# Designing a minibinder against a Leptotrichia GNAT acetyltransferase

This site on a GNAT family acetyltransferase from an unclassified Leptotrichia poses a mixed chemical problem. Charged side chains surround aromatic ones on its helices, while nearby strands present backbone groups among hydrophobic residues. A binder has to cover the greasy surfaces without stranding polar groups. All structures and outcomes here are computational predictions, untested by experiment.

Target sequence: MILPLEEHQLKNGITCQIRSPIEEDAQKFMEYRKTTNSETYFLLRYPEEVNFSIEQAEKFLKEYSEDEKALLIFVFLNGEIAGSISLRGVSNMMKLKHRANFGVMVRKKYWNLGIGNLLITRMLQIAKDTGYEQVELGVFENNENAIRIYKKIGFEEWGRVRRAFKLKNGNYYDEIIMGIML

Starting binder: SRAEERAEEFFRFLDPEDAEKARAAFARTLADESGRSDPLWDVLRILSKGLGVPFLRRFARAVHENPDDFGLSPRQLSAVDFLVDEYSGFSAL

A model of the two together, with the target as the first chain:
Amino acid sequence: MILPLEEHQLKNGITCQIRSPIEEDAQKFMEYRKTTNSETYFLLRYPEEVNFSIEQAEKFLKEYSEDEKALLIFVFLNGEIAGSISLRGVSNMMKLKHRANFGVMVRKKYWNLGIGNLLITRMLQIAKDTGYEQVELGVFENNENAIRIYKKIGFEEWGRVRRAFKLKNGNYYDEIIMGIML
Amino acid sequence: SRAEERAEEFFRFLDPEDAEKARAAFARTLADESGRSDPLWDVLRILSKGLGVPFLRRFARAVHENPDDFGLSPRQLSAVDFLVDEYSGFSAL
Repeated sequence: MILPLEEHQLKNGITCQIRSPIEEDAQKFMEYRKTTNSETYFLLRYPEEVNFSIEQAEKFLKEYSEDEKALLIFVFLNGEIAGSISLRGVSNMMKLKHRANFGVMVRKKYWNLGIGNLLITRMLQIAKDTGYEQVELGVFENNENAIRIYKKIGFEEWGRVRRAFKLKNGNYYDEIIMGIML
Repeated sequence: SRAEERAEEFFRFLDPEDAEKARAAFARTLADESGRSDPLWDVLRILSKGLGVPFLRRFARAVHENPDDFGLSPRQLSAVDFLVDEYSGFSAL
């Protein structure tokens, strides 16, 4: 799916632009992914594991554009990608077609501007219009701020994977699987 | 080939049309002398959409345990990991 350019107001009157990616975004996308993975351990990869080519980035962005049941949205501020949300079907199997999942991230310098709420709320509207009946995500159990945001939007804990993450420092964290009915 | 036999352990669970597409994409993956991941991404997408992310993770585990059996390069293994992560629906705010 392709979301055309939209303008939205964030906290304190800041205006941002959101849209689906274009081919020219591939380099910015690579930089964005390396930056976000270096700013928090609440993503799956360490920065040294963010290792994909420009060709892989272009292929990845094109895949979302060509899939009528998938969506990728970038938020632009100051000429750079400030945040992103991805929506995908869980499976084409007839028992599973009604289910989608999503991934969301925001660059640390743009935290606390309401970008996460904007992206999730807009994605949920599109997910419902696409024909999905429920949307799910995975999150670190100790990402308390993110979980609070998801609960406020209406997400609930649907499952848990014990010791899903082992950090380099030897700490373990559960994965919480959260979901919402549309 | 051994690579095609190993991959067939996974493709046989797809609907016939998707299995044919996955086999063709995998054959293109093996024929890519550069070891680039582009055709492999089509295989991973077909597996994920057809059988779901848990099945894609089983494929990823198998290729990491015996990468030479699947005829996959280190660059192609990195692409497997990238797509598994992206398709897992993981969120961090």

The starting binder, our first running best, lays helices 3 and 5 around target Phe60 and extends its tail, residues 89 to 93, along the target's strands.

## Helix 5 and the tail

The first candidate changes alanine 79 to valine and tyrosine 87 to phenylalanine, and is about as good a predicted binder as the start. Binder position 79 still only grazes target Gln56. Phe87 keeps the packing against target Arg88 and the backbone hydrogen bond to target Asn101, suggesting that the hydroxyl is dispensable here. Neither mutation is kept.

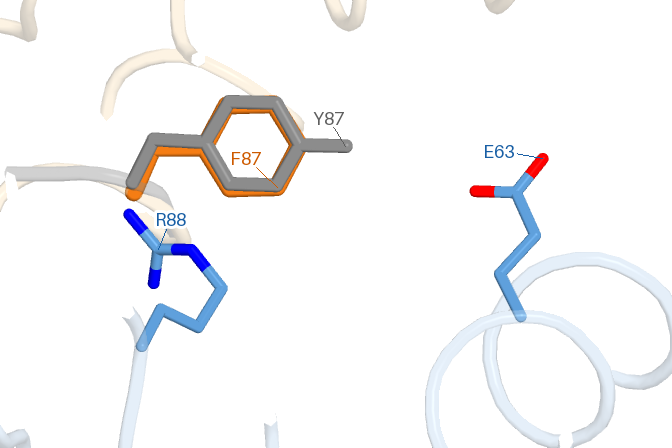
Tyrosine 87 to phenylalanine, with the old side chain gray, the new one orange, and target Glu63 and Arg88 blue. These views use one predicted model apiece and draw its polar contacts as dashes; the text goes by what most predictions agree on, which may be fewer bonds.

Changing serine 88 to threonine and alanine 92 to serine gives a poorer predicted binder. Binder Ser88 lies at the edge of target Asn101, while Ala92 rests against target Phe42 and Leu43. A hydroxyl may suit those nonpolar neighbours badly, but the candidate cannot be placed reliably, and either mutation could be responsible.

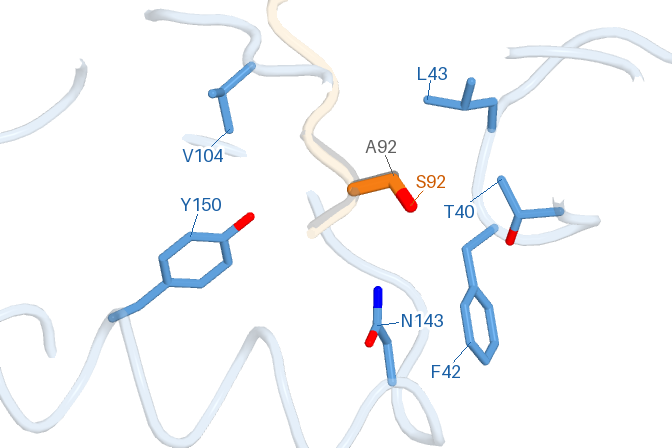
Alanine 92 to serine, near target Phe42, Leu43 and Val104.

With leucine 83 to isoleucine and tyrosine 87 to glutamate, predicted binding is far poorer. The original residues cover target Phe60 and Arg88, respectively. No dependable complex emerges, so the explanation is inference: isoleucine branches closer to the backbone, and glutamate replaces a broad ring with a negative charge near target Glu63.

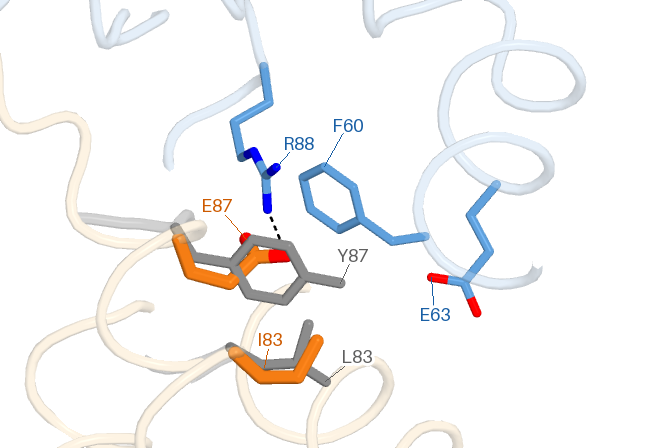
Leucine 83 to isoleucine and tyrosine 87 to glutamate, with target Phe60, Glu63 and Arg88.

Serine 78 to aspartate plus phenylalanine 82 to tyrosine makes a poorer predicted binder. Binder Ser78 only brushes target Asn51, whereas Phe82 nestles among target Arg45, Phe52 and Phe60. Extra polarity could disturb that cluster, although the new arrangement is uncertain and the two effects cannot be separated.

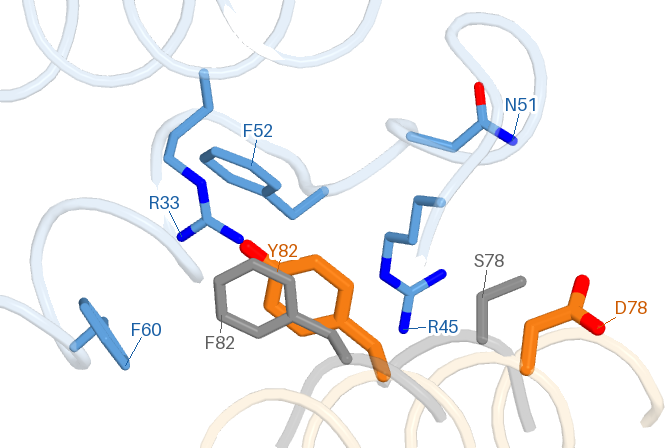
Serine 78 to aspartate and phenylalanine 82 to tyrosine, with target Arg45, Asn51, Phe52 and Phe60.

Serine 91 to aspartate, on its own, yields a far poorer predicted binder. Binder Ser91 sits against target Leu137 and hydrogen bonds to the backbones of target Phe102, Val104 and Gly138. The mutant has no trustworthy placement, but a larger, charged group is probably costly to bury in such close quarters.

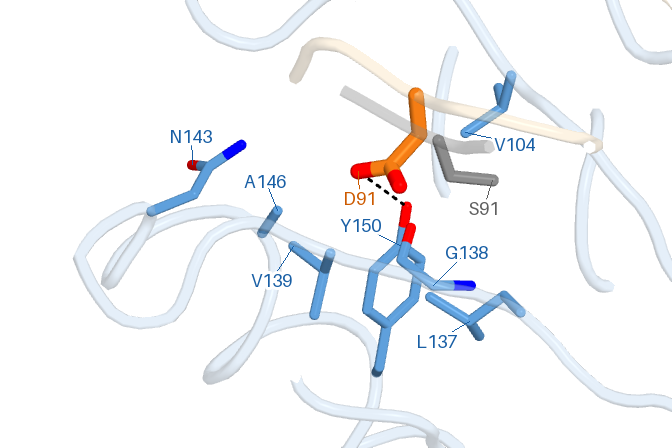
Serine 91 to aspartate, among target Val104, Leu137, Gly138 and Tyr150.

## Near target Gln56 and Leu43

The candidate carrying phenylalanine 26 to leucine and tryptophan 41 to histidine is a poorer predicted binder. Binder Phe26, in helix 2, has no consistent target contact, while Trp41, in helix 3, spans target Gln56, Lys59 and Phe60. Smaller side chains might weaken the binder's fold or its interface, and the modelled complex is too uncertain to say which.

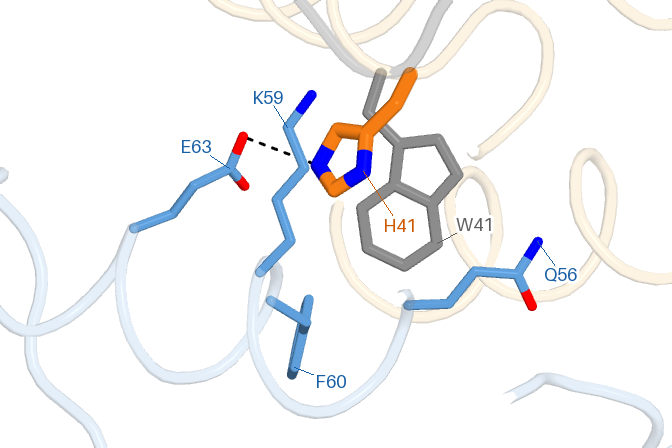
Tryptophan 41 to histidine, facing target Gln56, Lys59, Phe60 and Glu63.

Mutating phenylalanine 90 to tyrosine and alanine 92 to proline leaves a much poorer predicted binder. Binder Phe90 occupies a largely hydrophobic pocket that includes target Leu43, Leu44, Val139, Phe140 and Phe165, and Ala92 pairs its backbone with target Val104. Tyrosine may bury a hydroxyl, while proline restricts the backbone and removes its amide hydrogen. Without a reliable structure, both remain suspects.

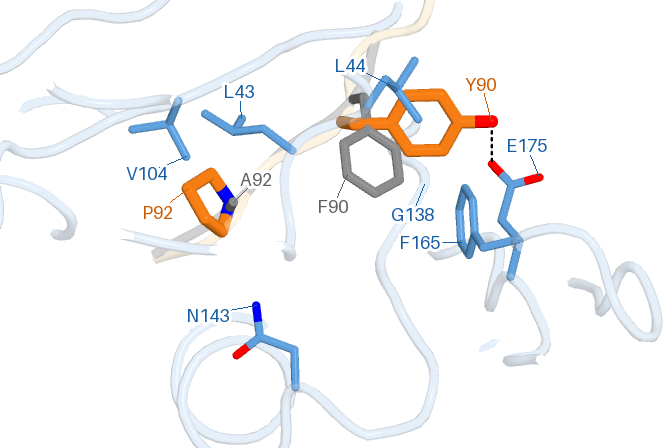
Phenylalanine 90 to tyrosine and alanine 92 to proline, with target Leu43, Leu44, Val104 and Phe165.

Alanine 79 to leucine produces a better predicted binder and becomes the running best. Either side chain only skims target Gln56, so direct contact does not explain the gain. Elsewhere, binder Trp41 gains packing against target Glu63, binder Phe82 trades target Arg45 for Phe29, and binder Arg45 is no longer close to the like charge of target Lys59. The helices may simply be seated more comfortably.

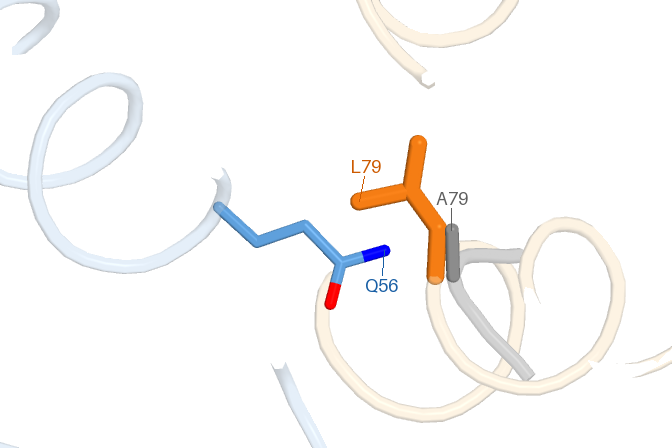
Alanine 79 to leucine, opposite target Gln56.

On that background, phenylalanine 82 to tyrosine with alanine 92 to phenylalanine is a far poorer predicted binder. The first adds a hydroxyl among target Phe29, Phe52 and Phe60. The second puts a ring where a methyl meets target Phe42 and Leu43. Crowding of the tail is plausible, though there is no dependable geometry to confirm it.

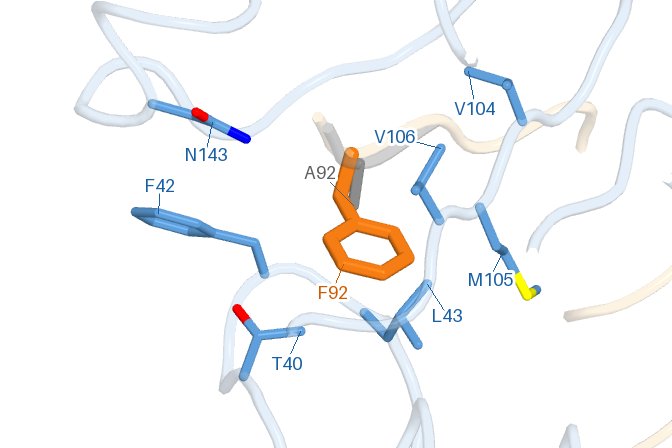
Alanine 92 to phenylalanine, near target Phe42, Leu43, Val104 and Met105.

## The loop after helix 3 and the chain's end

Leucine 51 to proline together with alanine 92 to glycine gives a better predicted binder, and both are carried forward. Binder position 51 remains a glancing contact near target Ser91 and Met93, while binder Gly50 takes over from Lys49 in hydrogen bonding to that serine. Gly92 gives up the methyl packing but keeps its backbone bond to target Val104. Binder Phe90 now pairs with the backbones of target Phe102 and Val104, replacing bonds from binder Ser91. Glycine may let the tail settle differently, though proline could also contribute.

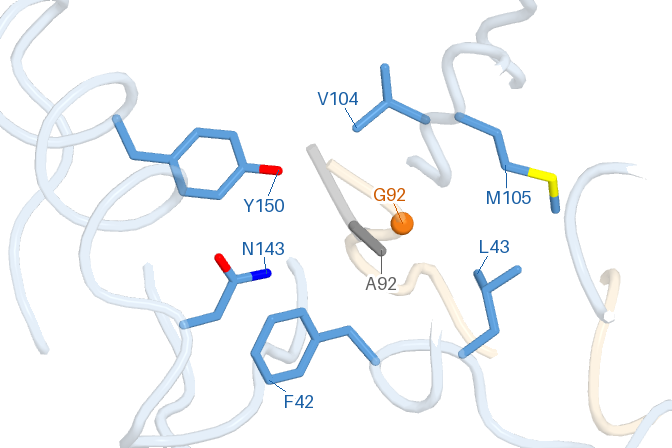
Alanine 92 to glycine, beside target Phe42, Leu43 and Val104.

Taking leucine 93 to glycine results in a far poorer predicted binder. The terminal leucine fits against target Val104, Val106, Gly116 and Tyr150, with a backbone hydrogen bond to target Asn143. Glycine retains only faint contact, and binder Phe90 loses its backbone pairing too. New hydrogen bonds from binder Glu86 and Ser91 do not compensate, suggesting that leucine anchors the tail.

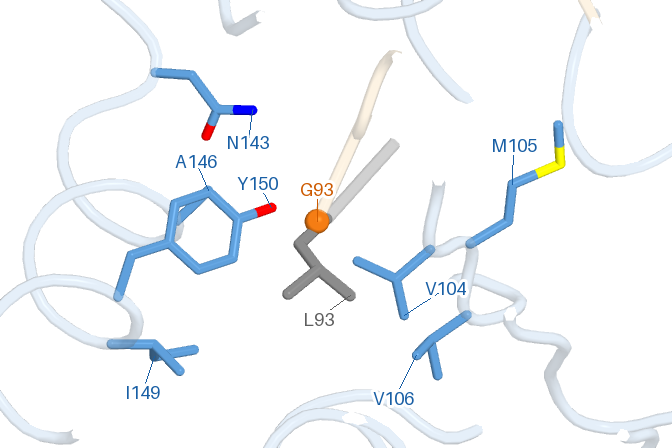
Leucine 93 to glycine, among target Val104, Val106, Asn143 and Tyr150.

## Around target Phe60, Glu63 and Arg88

Tried alone, phenylalanine 82 to tyrosine makes a poorer predicted binder than the running best. The ring stays against target Phe52 but leaves target Phe60 for Arg45. Binder Asp85 and Glu86 also lose salt bridges to target Arg33 and Arg45, respectively. The hydroxyl seems to draw the ring out of its aromatic surroundings and unsettle nearby charge pairs.

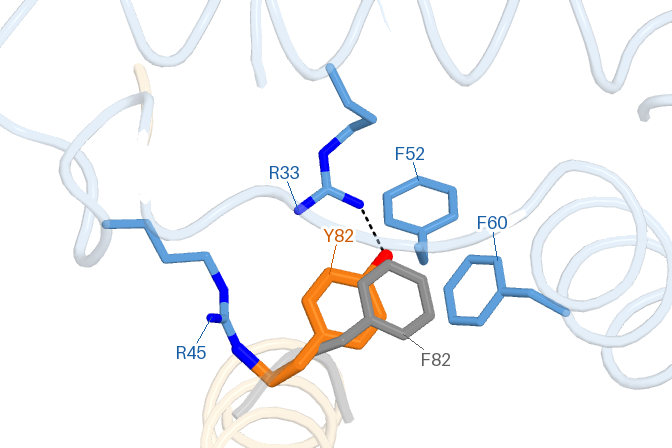
Phenylalanine 82 to tyrosine, with target Arg33, Arg45, Phe52 and Phe60.

Combining tryptophan 41 to histidine with arginine 45 to serine gives a better predicted binder, the new running best. Binder His41 preserves the packing against target Lys59, Phe60 and Glu63, and the hydrogen bond to that glutamate. Binder Ser45 also bonds to it, where arginine hardly made contact. Binder Leu79 takes over packing against target Gln56, and binder Tyr87 settles against target Glu63. Histidine also appeared in an earlier, poorer pair, so the accompanying mutation or the background apparently matters.

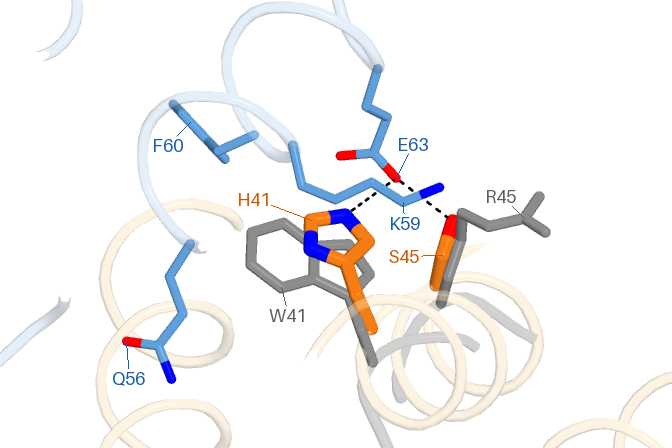
Tryptophan 41 to histidine and arginine 45 to serine, facing target Gln56, Lys59, Phe60 and Glu63.

After lysine 49 to leucine and glycine 89 to threonine, the candidate is a far poorer predicted binder. Binder Leu49 keeps the backbone bond to target Asn92 but cannot form lysine's salt bridge with target Asp67. Thr89 presses against target Asn101 and Phe102 and loses glycine's backbone bond to target Gly138, while binder Tyr87 and Phe90 lose backbone bonds too. The added side chain may displace the tail, although the missing charge could also matter.

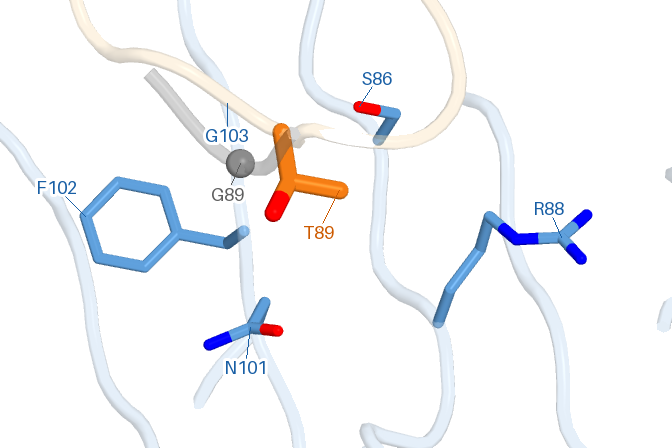
Glycine 89 to threonine, near target Asn101, Phe102 and Gly103.

Proline 51 to arginine with tyrosine 87 to threonine is a much poorer predicted binder. Binder Arg51 gains packing against target Met93. Thr87 keeps its contacts with target Arg88 and Asn101 but loses tyrosine's packing and hydrogen bond with target Glu63, and binder Ser48 no longer bonds to target Arg88. Losing the ring's reach is a plausible cause, though neither mutation is isolated.

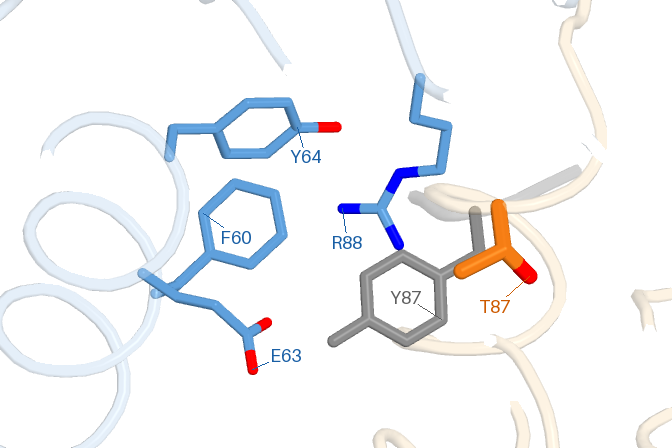
Tyrosine 87 to threonine, with target Phe60, Glu63, Tyr64 and Arg88.

## The whole interface

The overall best design carries alanine 79 to leucine, leucine 51 to proline, alanine 92 to glycine, tryptophan 41 to histidine and arginine 45 to serine. It is a far better predicted binder than the start, with a confidently modelled interface.

Final binder: SRAEERAEEFFRFLDPEDAEKARAAFARTLADESGRSDPLHDVLSILSKGPGVPFLRRFARAVHENPDDFGLSPRQLSLVDFLVDEYSGFSGL

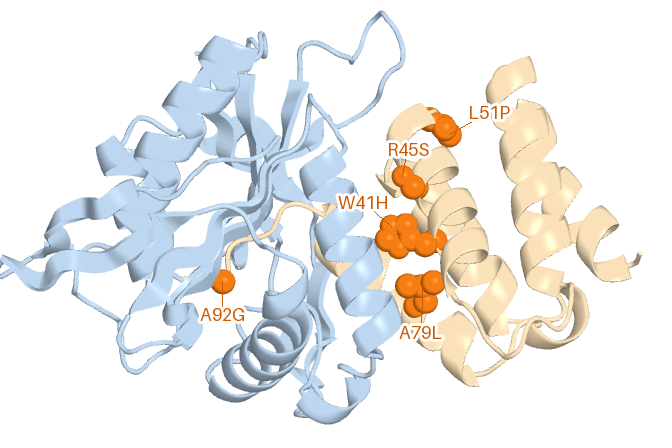
The final complex, with the target pale blue, the binder pale orange, and side chains that differ from the start as orange spheres.

The predictions favor a slender binder tail that pairs with the target's backbone and buries large hydrophobic side chains at Phe90 and Leu93. Around those anchors they favor small residues: Gly89, Ser91 and Gly92. On the binder's helices, they favor leucine at 79, phenylalanine at 82 and an aromatic ring at 87, with His41 and Ser45 together serving target Glu63. The best design also keeps binder Lys49 opposite target Asp67, and acidic residues at 85 and 86 facing target Arg33.

The clearest things to avoid are aspartate at 91, a hydroxyl on the ring at 82 and removal of the side chain at 93. Bulk at 89 or 92 and loss of the ring at 87 also look unfavorable, though that evidence comes only from paired mutations.